A histidine sits in a loop just beyond a helix that ends in a pair of phenylalanines, with acidic side chains close by. This patch belongs to a polymerase nucleotidyl transferase domain-containing protein from Campylobacterota, possibly one domain of it, and the binder is an antibody Fv.

Target sequence: MTKEFIINYLSEHKDEFSQKFGITKLGLFGSYVRDEAKNSSDVDILIELENNLTNIHEKKLEFKKTLEDFFHLNVDIAREKYLKPLSKQEILKEVEFV

Starting antibody: VH: QVQLVQSGAEVKKPGSSVKVSCKASGGTFSNPYDSWVRQAPGQGLEWMGGILITLGMTNYAQKFQGRVTITADESTSTAYMELSSLRSEDTAVYYCARRERYDSPRSNRPALFLAIWGQGTTVTVSS VL: QSALTQPASVSASPGQSITISCTGTSSDVGDLDDVSWYQQHPGKAPKLLIFDVSKRASGVSHRFSGSKSGNTASLTISGLQAEDEADYYCASVAPPSRWVFGTGTKVTVL

Backbone model:
């Protein structure tokens, strides 16, 4: 599993994810983007959602499961809106948006 | 209970293509994913690829990359596997199988398994 | 070569117990925390027996059990019966969603 594979996959399916889950921003960060990933490393995904999206918890969970089932790795979903200022700064320095 | 029914046996010449269908009936699954697995005479099981039907998301075994195309028609609950540039080594029984997920308490990632299998489609490639 | 190695054959008499090993030979399959097992009678499609290492599929006899230790998973058939004569395959999923089947084991009931 490589950074390039994950980025290409997210890019290819971004429109479907937007339509099904209300995702408006989608990016990869963490160990895969830093080339520090190991075989069992989590896939760290940064998202933003449509304004006034309903059933956010269910949609976020369904998106997480969809990626986990495909990558067969644990996927951690972070929302840019809820990042603390220092963490947001650090993540945004490395994130690769699709 | 979900059943997977595959199209009938085919005899093909080298260099041609085959397209096998796999229709699901009964029951429902969210985000159905169908795998394609083949078995040459006297040999073991060999995974070819799969498709997440609702999103059209595919992955292929490296061995078949460039020769296999897996598609789906969600409205008819049917997946298709097309194998091109056939050779005698492609003589095999081709299976579709429905993946299921179990949220294992022992792991932070899902346990995936092939719960339901089609009856198989025999493809014979001969001159 | 397959990343999952099984013995080619195992035989025993009715009523005995057998164990089929499935050993990972690649870091891609990890520690086999997702192993599933399949039974295949001649001319038939494979049938799921065990998932998530040790969970029996619906309708599968309690004579079938699964376990693992390190990078080796095991399927045990206790009280061997004639209908258990079949081929058995382990499987694991490697990222991304790549299915790896074991080499297969023919079980013969003597």
């Amino acid at each position: 599993m490589t950074k390039e594979f994950i980025i290409n996959y997210l890019s290819e399916h971004k429109d479907e994810f937007s339509q099904k889950f209300g995702i408006t921003k989608l990016g990869l960060f963490g160990s895969y983007v830093r080339d520090e990933a190991k075989n069992s490393s989590d896939v760290d995904i940064l998202i933003e959602l449509e304004n006034n999206l309903t059933n956010i918890h269910e949609k976020k969970l369904e998106f997480k499961k969809t990626l986990e089932d495909f990558f067969h790795l644990n996927v951690d979903i972070a929302r840019e809106k809820y990042l603390k200022p220092l963490s947001k700064q650090e993540i945004l320095k490395e994130v690769e948006f699709v | 209970q979900v059943q997977l029914v595959q199209s009938g046996a085919e005899v093909k010449k080298p260099g041609s293509s085959v397209k096998v269908s796999c229709k699901a009936s009964g029951g429902t699954f969210s985000n159905p994913y169908d795998s394609w697995v083949r078995q040459a005479p006297g040999q073991g099981l060999e995974w070819m690829g799969g498709i997440l039907i609702t999103l059209g998301m595919t992955n292929y075994a490296q061995k078949f990359q460039g020769r296999v195309t897996i598609t789906a028609d969600e409205s008819t609950s049917t997946a298709y596997m097309e194998l091109s540039s056939l050779r005698s080594e492609d003589t095999a029984v081709y299976y579709c199988a429905r993946r299921e997920r179990y949220d294992s308490p022992r792991s932070n990632r899902p346990a995936l398994f092939l719960a339901i299998w089609g009856q198989g489609t025999t493809v014979t490639v001969s001159s | 070569q397959s990343a999952l190695t099984q013995p080619a054959s195992v035989s025993a008499s009715p009523g005995q117990s057998i164990t089929i090993s499935c050993t990972g030979t690649s870091s891609d399959v990890g520690d086999l925390d997702d192993v599933s097992w399949y039974q295949q009678h001649p001319g038939k499609a494979p049938k799921l027996l065990i998932f998530d290492v040790s969970k029996r599929a619906s309708g599968v006899s309690h004579r079938f059990s699964g376990s693992k230790s390190g990078n080796t998973a095991s399927l045990t058939i206790s009280g061997l019966q004639a209908e258990d004569e079949a081929d058995y395959y382990c499987a694991s999923v490697a990222p991304p969603s790549r299915w790896v089947f074991g080499t297969g084991t023919k079980v013969t009931v003597l």

All structures and outcomes here are unverified predictions from a structural model, not measurements. Numbering is sequential along each chain. Antibody residues are marked heavy-chain or light-chain, and the rest are the target's. Each round is compared with the parent, the best design so far.

Problem. Heavy-chain Arg99 forms a salt bridge with Asp69 and hydrogen-bonds to its backbone. What does R99G do?

Solution. Predicted binding is about the same, and the parent stays. Glycine makes no steady contact, but new hydrogen bonds from heavy-chain Thr58 to Tyr9 and light-chain Ser97 to Phe70 may compensate.

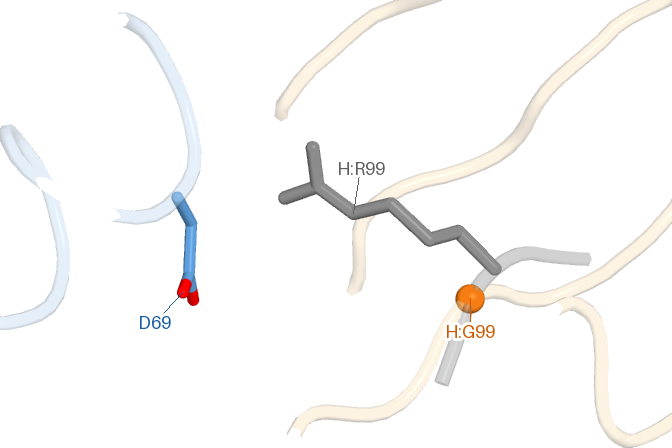
Heavy-chain R99G beside Asp69, with the old side chain gray, the new one orange and target residues blue. Throughout, dashed lines are the polar contacts of just the one model drawn; the text goes by what most predictions agree on, which may be fewer bonds.

Problem. Heavy-chain Asn108 rests against Asn74. How does N108K fare?

Solution. The variant is predicted to bind more tightly and becomes the parent. Lysine keeps the Asn74 contact and adds a salt bridge to Asp42, probably thanks to its length and positive charge.

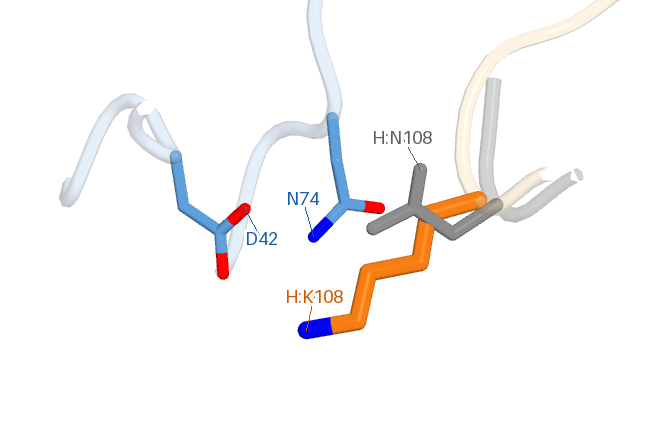
Heavy-chain N108K with Asp42 and Asn74.

Problem. Heavy-chain Arg101 lies against Lys65 and forms salt bridges with Glu68 and Asp69. What follows from R101W?

Solution. The predicted effect is strongly negative, so the parent stays. No reliable complex emerges, plausibly because a bulky, neutral ring cannot pair with the acids.

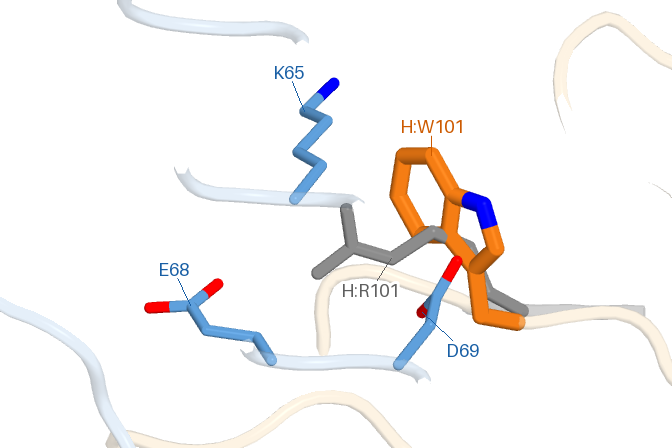
Heavy-chain R101W with Lys65, Glu68 and Asp69.

Problem. Light-chain Ser27 hydrogen-bonds to Asn39, light-chain Pro96 touches Met1, Phe5 and Phe71, and light-chain Ser97 bonds to the Asp69 and Phe70 backbone. What about S27D, P96F and S97T together?

Solution. A weaker binder is expected, and the substitutions are dropped. The phenylalanine reaches Thr2, Ile6 and Leu73, but the aspartate loses Asn39 and the threonine lacks serine's packing against Phe70. Any of them could be responsible.

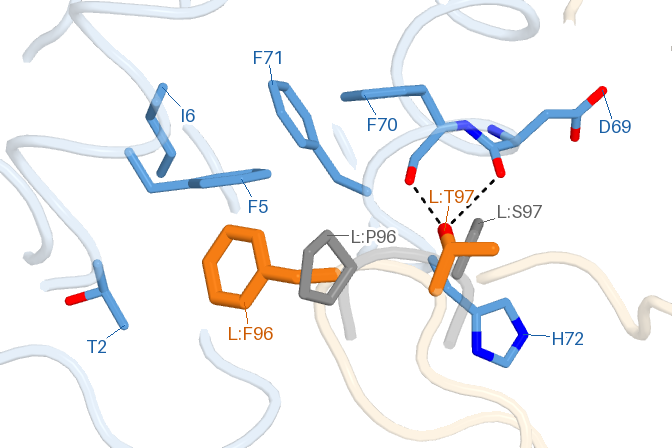
Light-chain P96F and S97T with Phe5, Asp69, Phe70 and Phe71.

Problem. Heavy-chain Asn31 grazes Glu62 and Thr66, heavy-chain Thr58 grazes Phe70, and heavy-chain Pro110 sits against Glu68 and His72. What do N31S, T58F and P110T do?

Solution. The variant is predicted to bind far more weakly and is discarded. It has no dependable pose. Losing proline may loosen CDR-H3, though that substitution is not isolated.

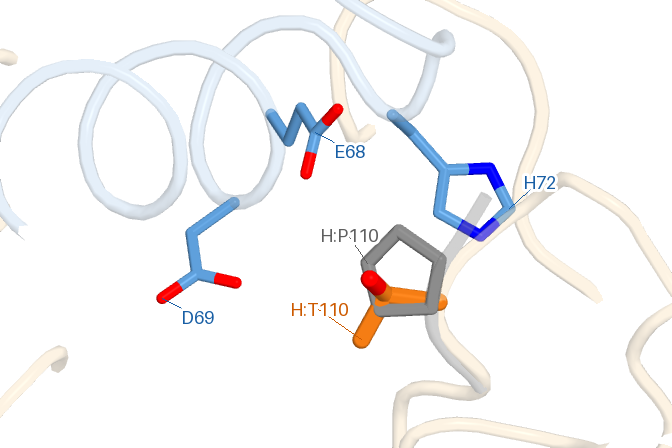
Heavy-chain P110T with Glu68, Asp69 and His72.

Problem. Heavy-chain Arg109 and light-chain Asp34 both touch His72, while light-chain Pro96 meets Met1, Phe5 and Phe71. What if they change through R109F, D34Y and P96L?

Solution. The predicted effect is strongly negative, and the parent stands. The model cannot place the antibody confidently. Aromatic rings might crowd His72, but the cause is unresolved.

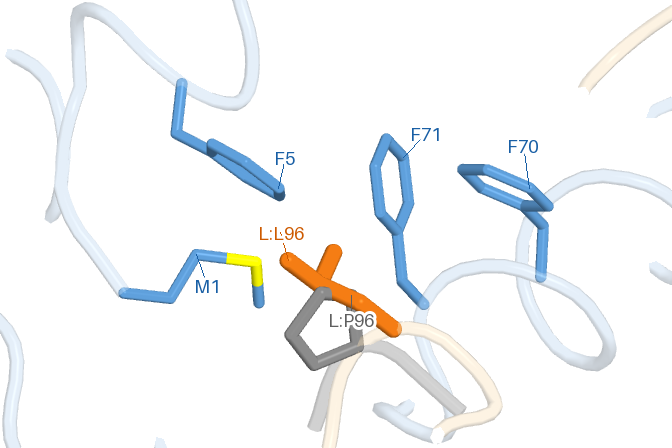
Light-chain P96L with Met1, Phe5, Phe70 and Phe71.

Problem. Heavy-chain Leu55 leans on Lys20. How does L55Q fare alongside light-chain D34Y and P96N, which replace the contacts with His72 and with Met1, Phe5 and Phe71?

Solution. A much weaker binder is expected, and it is set aside. Again no trustworthy pose appears. Sharing D34Y and the loss of proline with the previous round makes both suspect without proving either harmful.

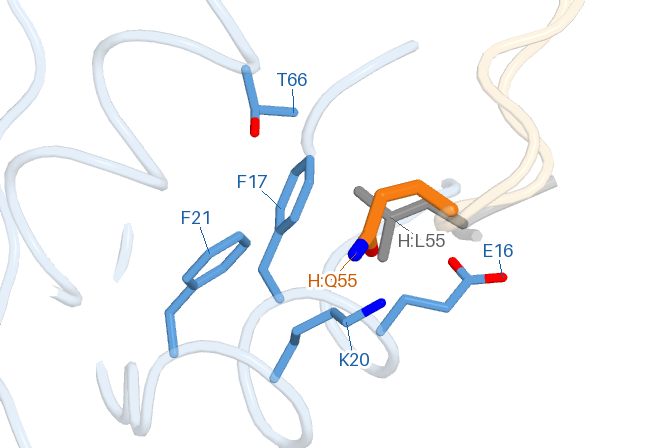
Heavy-chain L55Q, laid onto the parent's pose, with Glu16, Phe17, Lys20 and Phe21.

Problem. Heavy-chain Leu55 still touches Lys20. What does L55F do alone?

Solution. The variant is predicted to bind more weakly, so the parent stays. The ring nevertheless meets Glu16, Phe17, Lys20, Phe21 and Thr66, and its backbone bonds to His13. Heavy-chain Met57 loses Thr66 and light-chain Ser97 stops packing against Phe70, but the contacts do not clearly explain the result.

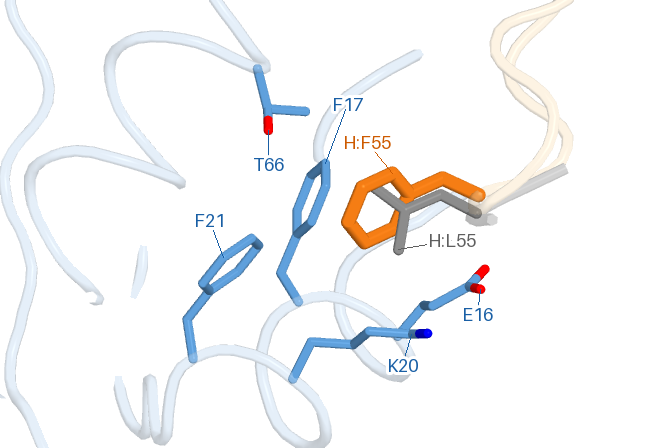
Heavy-chain L55F with Glu16, Phe17, Lys20, Phe21 and Thr66.

Problem. What if heavy-chain L55F, at the Lys20 contact, is joined by heavy-chain R99Q and light-chain V93I? The arginine pairs with Asp69, and the valine touches His72.

Solution. The predicted effect is positive, and all three enter the parent. Phenylalanine makes the same contacts as in the last round, glutamine keeps the bond to Asp69's backbone without the salt bridge, and isoleucine rests against His72. Heavy-chain Tyr33 also reaches Phe70. Since L55F alone is unfavorable, the gain seems to need one or both companions.

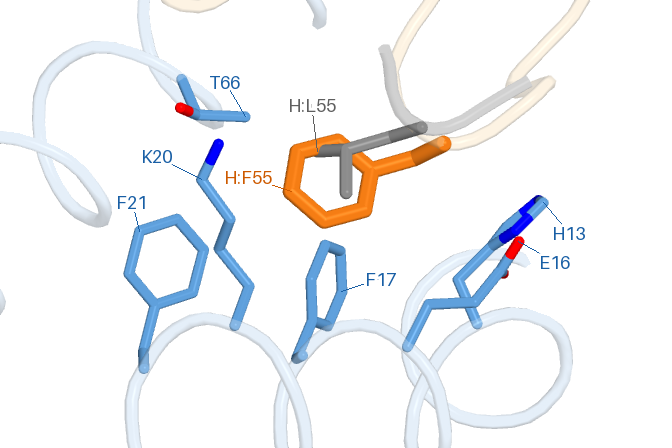
Heavy-chain L55F with His13, Glu16, Phe17, Lys20 and Phe21.

Problem. Heavy-chain Phe55 lies by Phe17 and Phe21, light-chain Asp34 hydrogen-bonds to His72, and light-chain Ser97 bonds to Phe70's backbone. What do F55R, D34E and S97V bring?

Solution. Binding is predicted to be far weaker, and none is kept. No convincing pose forms. Arginine may suit the aromatic patch poorly and valine lacks a hydroxyl, but these effects cannot be separated.

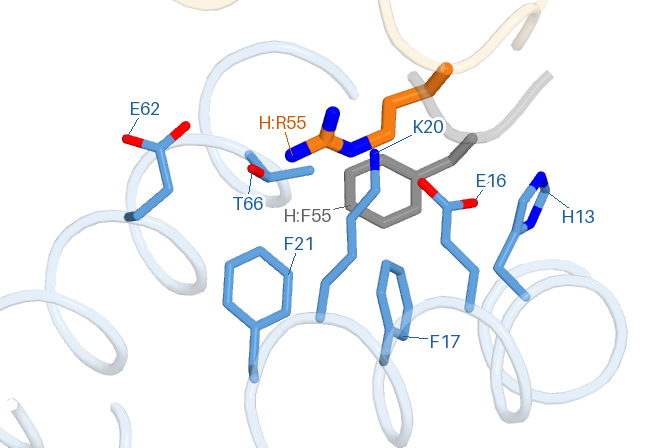
Heavy-chain F55R with Glu16, Phe17, Lys20 and Phe21.

Problem. Heavy-chain Asn59 touches Phe70, heavy-chain Pro110 touches Glu68 and bonds to His72, and light-chain Asp28 has no steady contact. What about N59L, P110R and D28Y?

Solution. This is expected to be a much weaker binder, so the parent remains. Leucine adds Phe5 and arginine reaches Leu73 and Asn74, while tyrosine finds no partner. Heavy-chain Lys108, however, loses Asp42 and Asn74, perhaps displaced by the arginine.

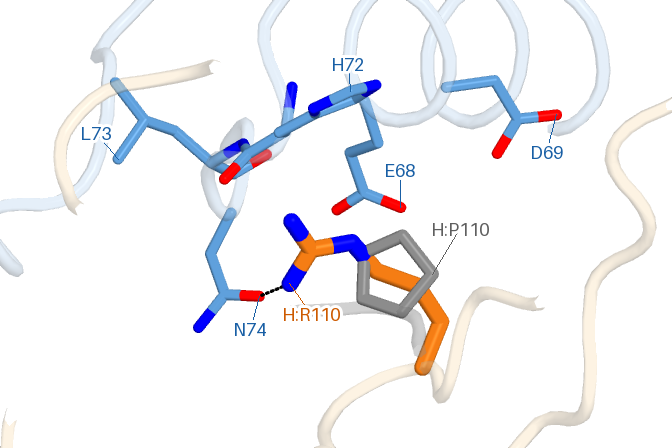
Heavy-chain P110R with Glu68, His72, Leu73 and Asn74.

Problem. Heavy-chain Arg109 lies along His72, Leu73 and Asn74. What does R109S do?

Solution. The predicted effect is roughly neutral, leaving the parent unchanged. Serine only brushes Asn74, and neighboring contacts shift, with heavy-chain Gln99 now bonding to His72. The long side chain appears dispensable.

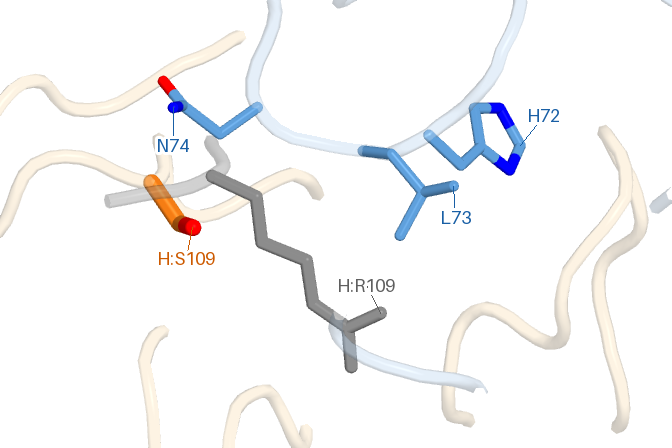
Heavy-chain R109S with His72, Leu73 and Asn74.

Problem. Heavy-chain Glu100 has no steady target contact. What does E100L do?

Solution. The variant is predicted to bind more tightly and takes over as parent. Leucine makes no steady contact either, although light-chain Ser97 now packs against Phe71. The benefit may be indirect, through loop shape or less negative charge facing an acidic site.

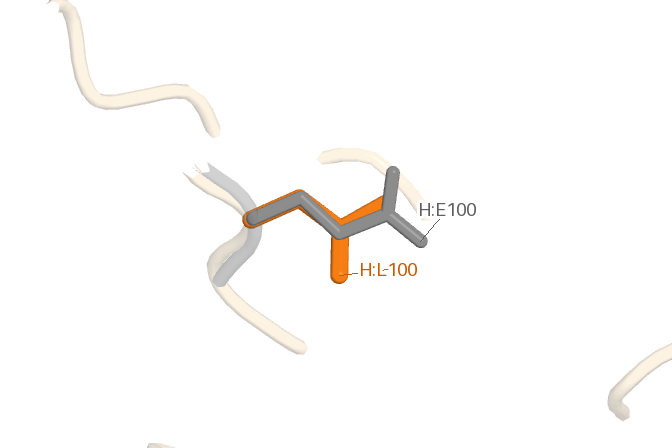
Heavy-chain E100L, with no target residue close enough to draw.

Problem. Heavy-chain Tyr33 touches Phe70, while heavy-chain Arg106 and light-chain Ala94 have no steady contacts. How do Y33I, R106H and A94G fare?

Solution. A stronger binder is expected, and all three are carried forward. Isoleucine meets both Asp69 and Phe70, and heavy-chain Thr54 gains Lys20. The compact side chain may fit better, but the histidine and glycine could contribute from outside the interface.

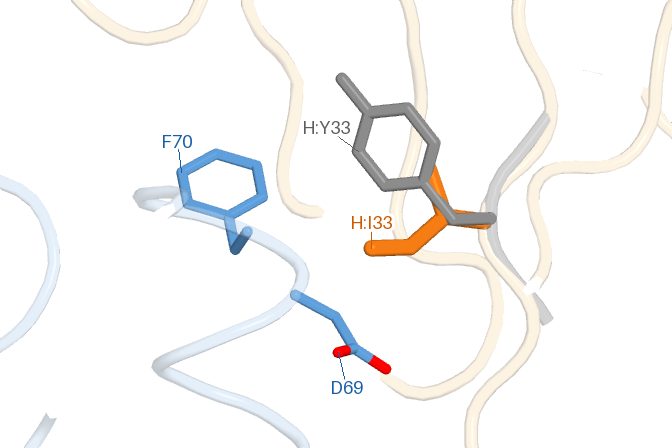
Heavy-chain Y33I with Asp69 and Phe70.

Problem. Heavy-chain Leu52 nestles against Thr66 and Phe70. What follows from L52R?

Solution. The predicted effect is strongly negative, and leucine stays. No credible complex is found, probably because a long, charged side chain fits badly against this largely nonpolar surface.

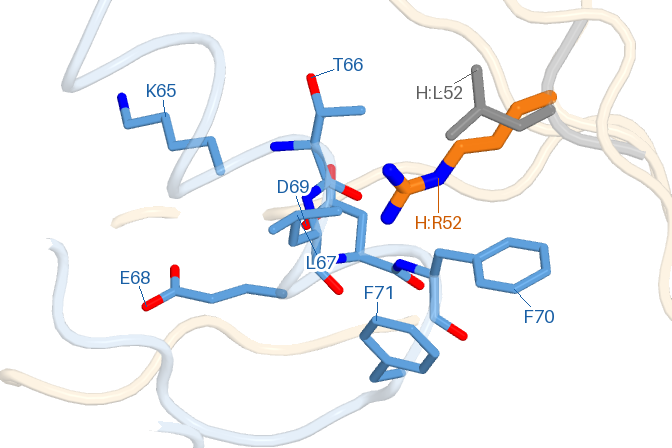
Heavy-chain L52R, laid onto the parent's pose, with Thr66, Asp69 and Phe70.

Problem. Light-chain Ser97 hydrogen-bonds to the Phe70 and Phe71 backbone and touches Phe71. What does S97Y do?

Solution. The variant is predicted to bind more weakly and is not kept. Tyrosine lies against Phe70 but loses the hydrogen bonds, likely because its hydroxyl sits too far out.

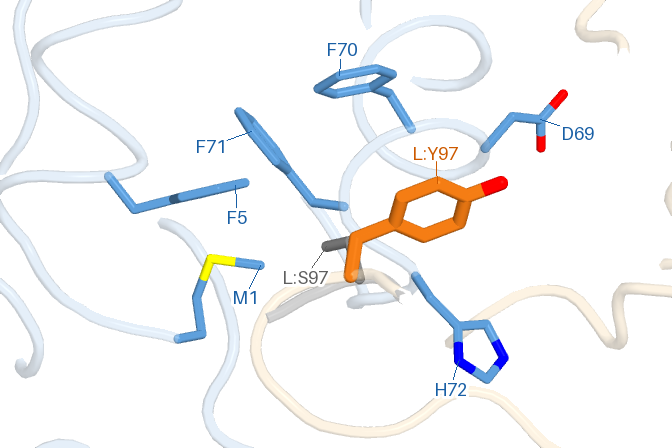
Light-chain S97Y with Asp69, Phe70 and Phe71.

The best design comes from round 14 and is expected to be a much stronger binder than the start, with a confidently modelled interface. It carries heavy-chain Y33I, L55F, R99Q, E100L, R106H and N108K, plus light-chain V93I and A94G.

Final antibody: VH: QVQLVQSGAEVKKPGSSVKVSCKASGGTFSNPIDSWVRQAPGQGLEWMGGILITFGMTNYAQKFQGRVTITADESTSTAYMELSSLRSEDTAVYYCARQLRYDSPHSKRPALFLAIWGQGTTVTVSS VL: QSALTQPASVSASPGQSITISCTGTSSDVGDLDDVSWYQQHPGKAPKLLIFDVSKRASGVSHRFSGSKSGNTASLTISGLQAEDEADYYCASIGPPSRWVFGTGTKVTVL

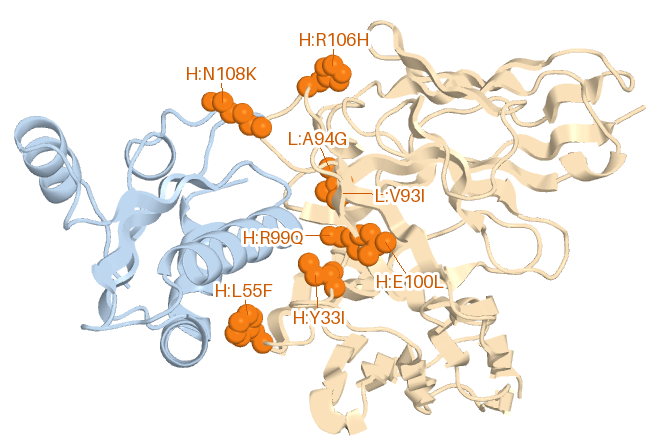
The final complex, with the target pale blue, the antibody pale orange and side chains that differ from the start as orange spheres.

For this target, the predictions favor nonpolar side chains around Phe70, at heavy-chain 33, 52 and 57. They favor positive charges where acids are in reach: heavy-chain Arg101 for Glu68 and Asp69, and heavy-chain Lys108 for Asp42. Light-chain 97 suits a small serine that bonds to the Phe70 and Phe71 backbone, while heavy-chain 100 does better with leucine than glutamate. Heavy-chain Phe55 covers Phe17 and Phe21, but is favored only together with heavy-chain Gln99 and light-chain Ile93. Heavy-chain 99 and 109 tolerate small residues.

The predictions argue against arginine at heavy-chain 52, tryptophan at heavy-chain 101 and tyrosine at light-chain 97. They also lean toward keeping heavy-chain Pro110, light-chain Pro96 and light-chain Asp34, although these are only ever replaced in combination with other substitutions.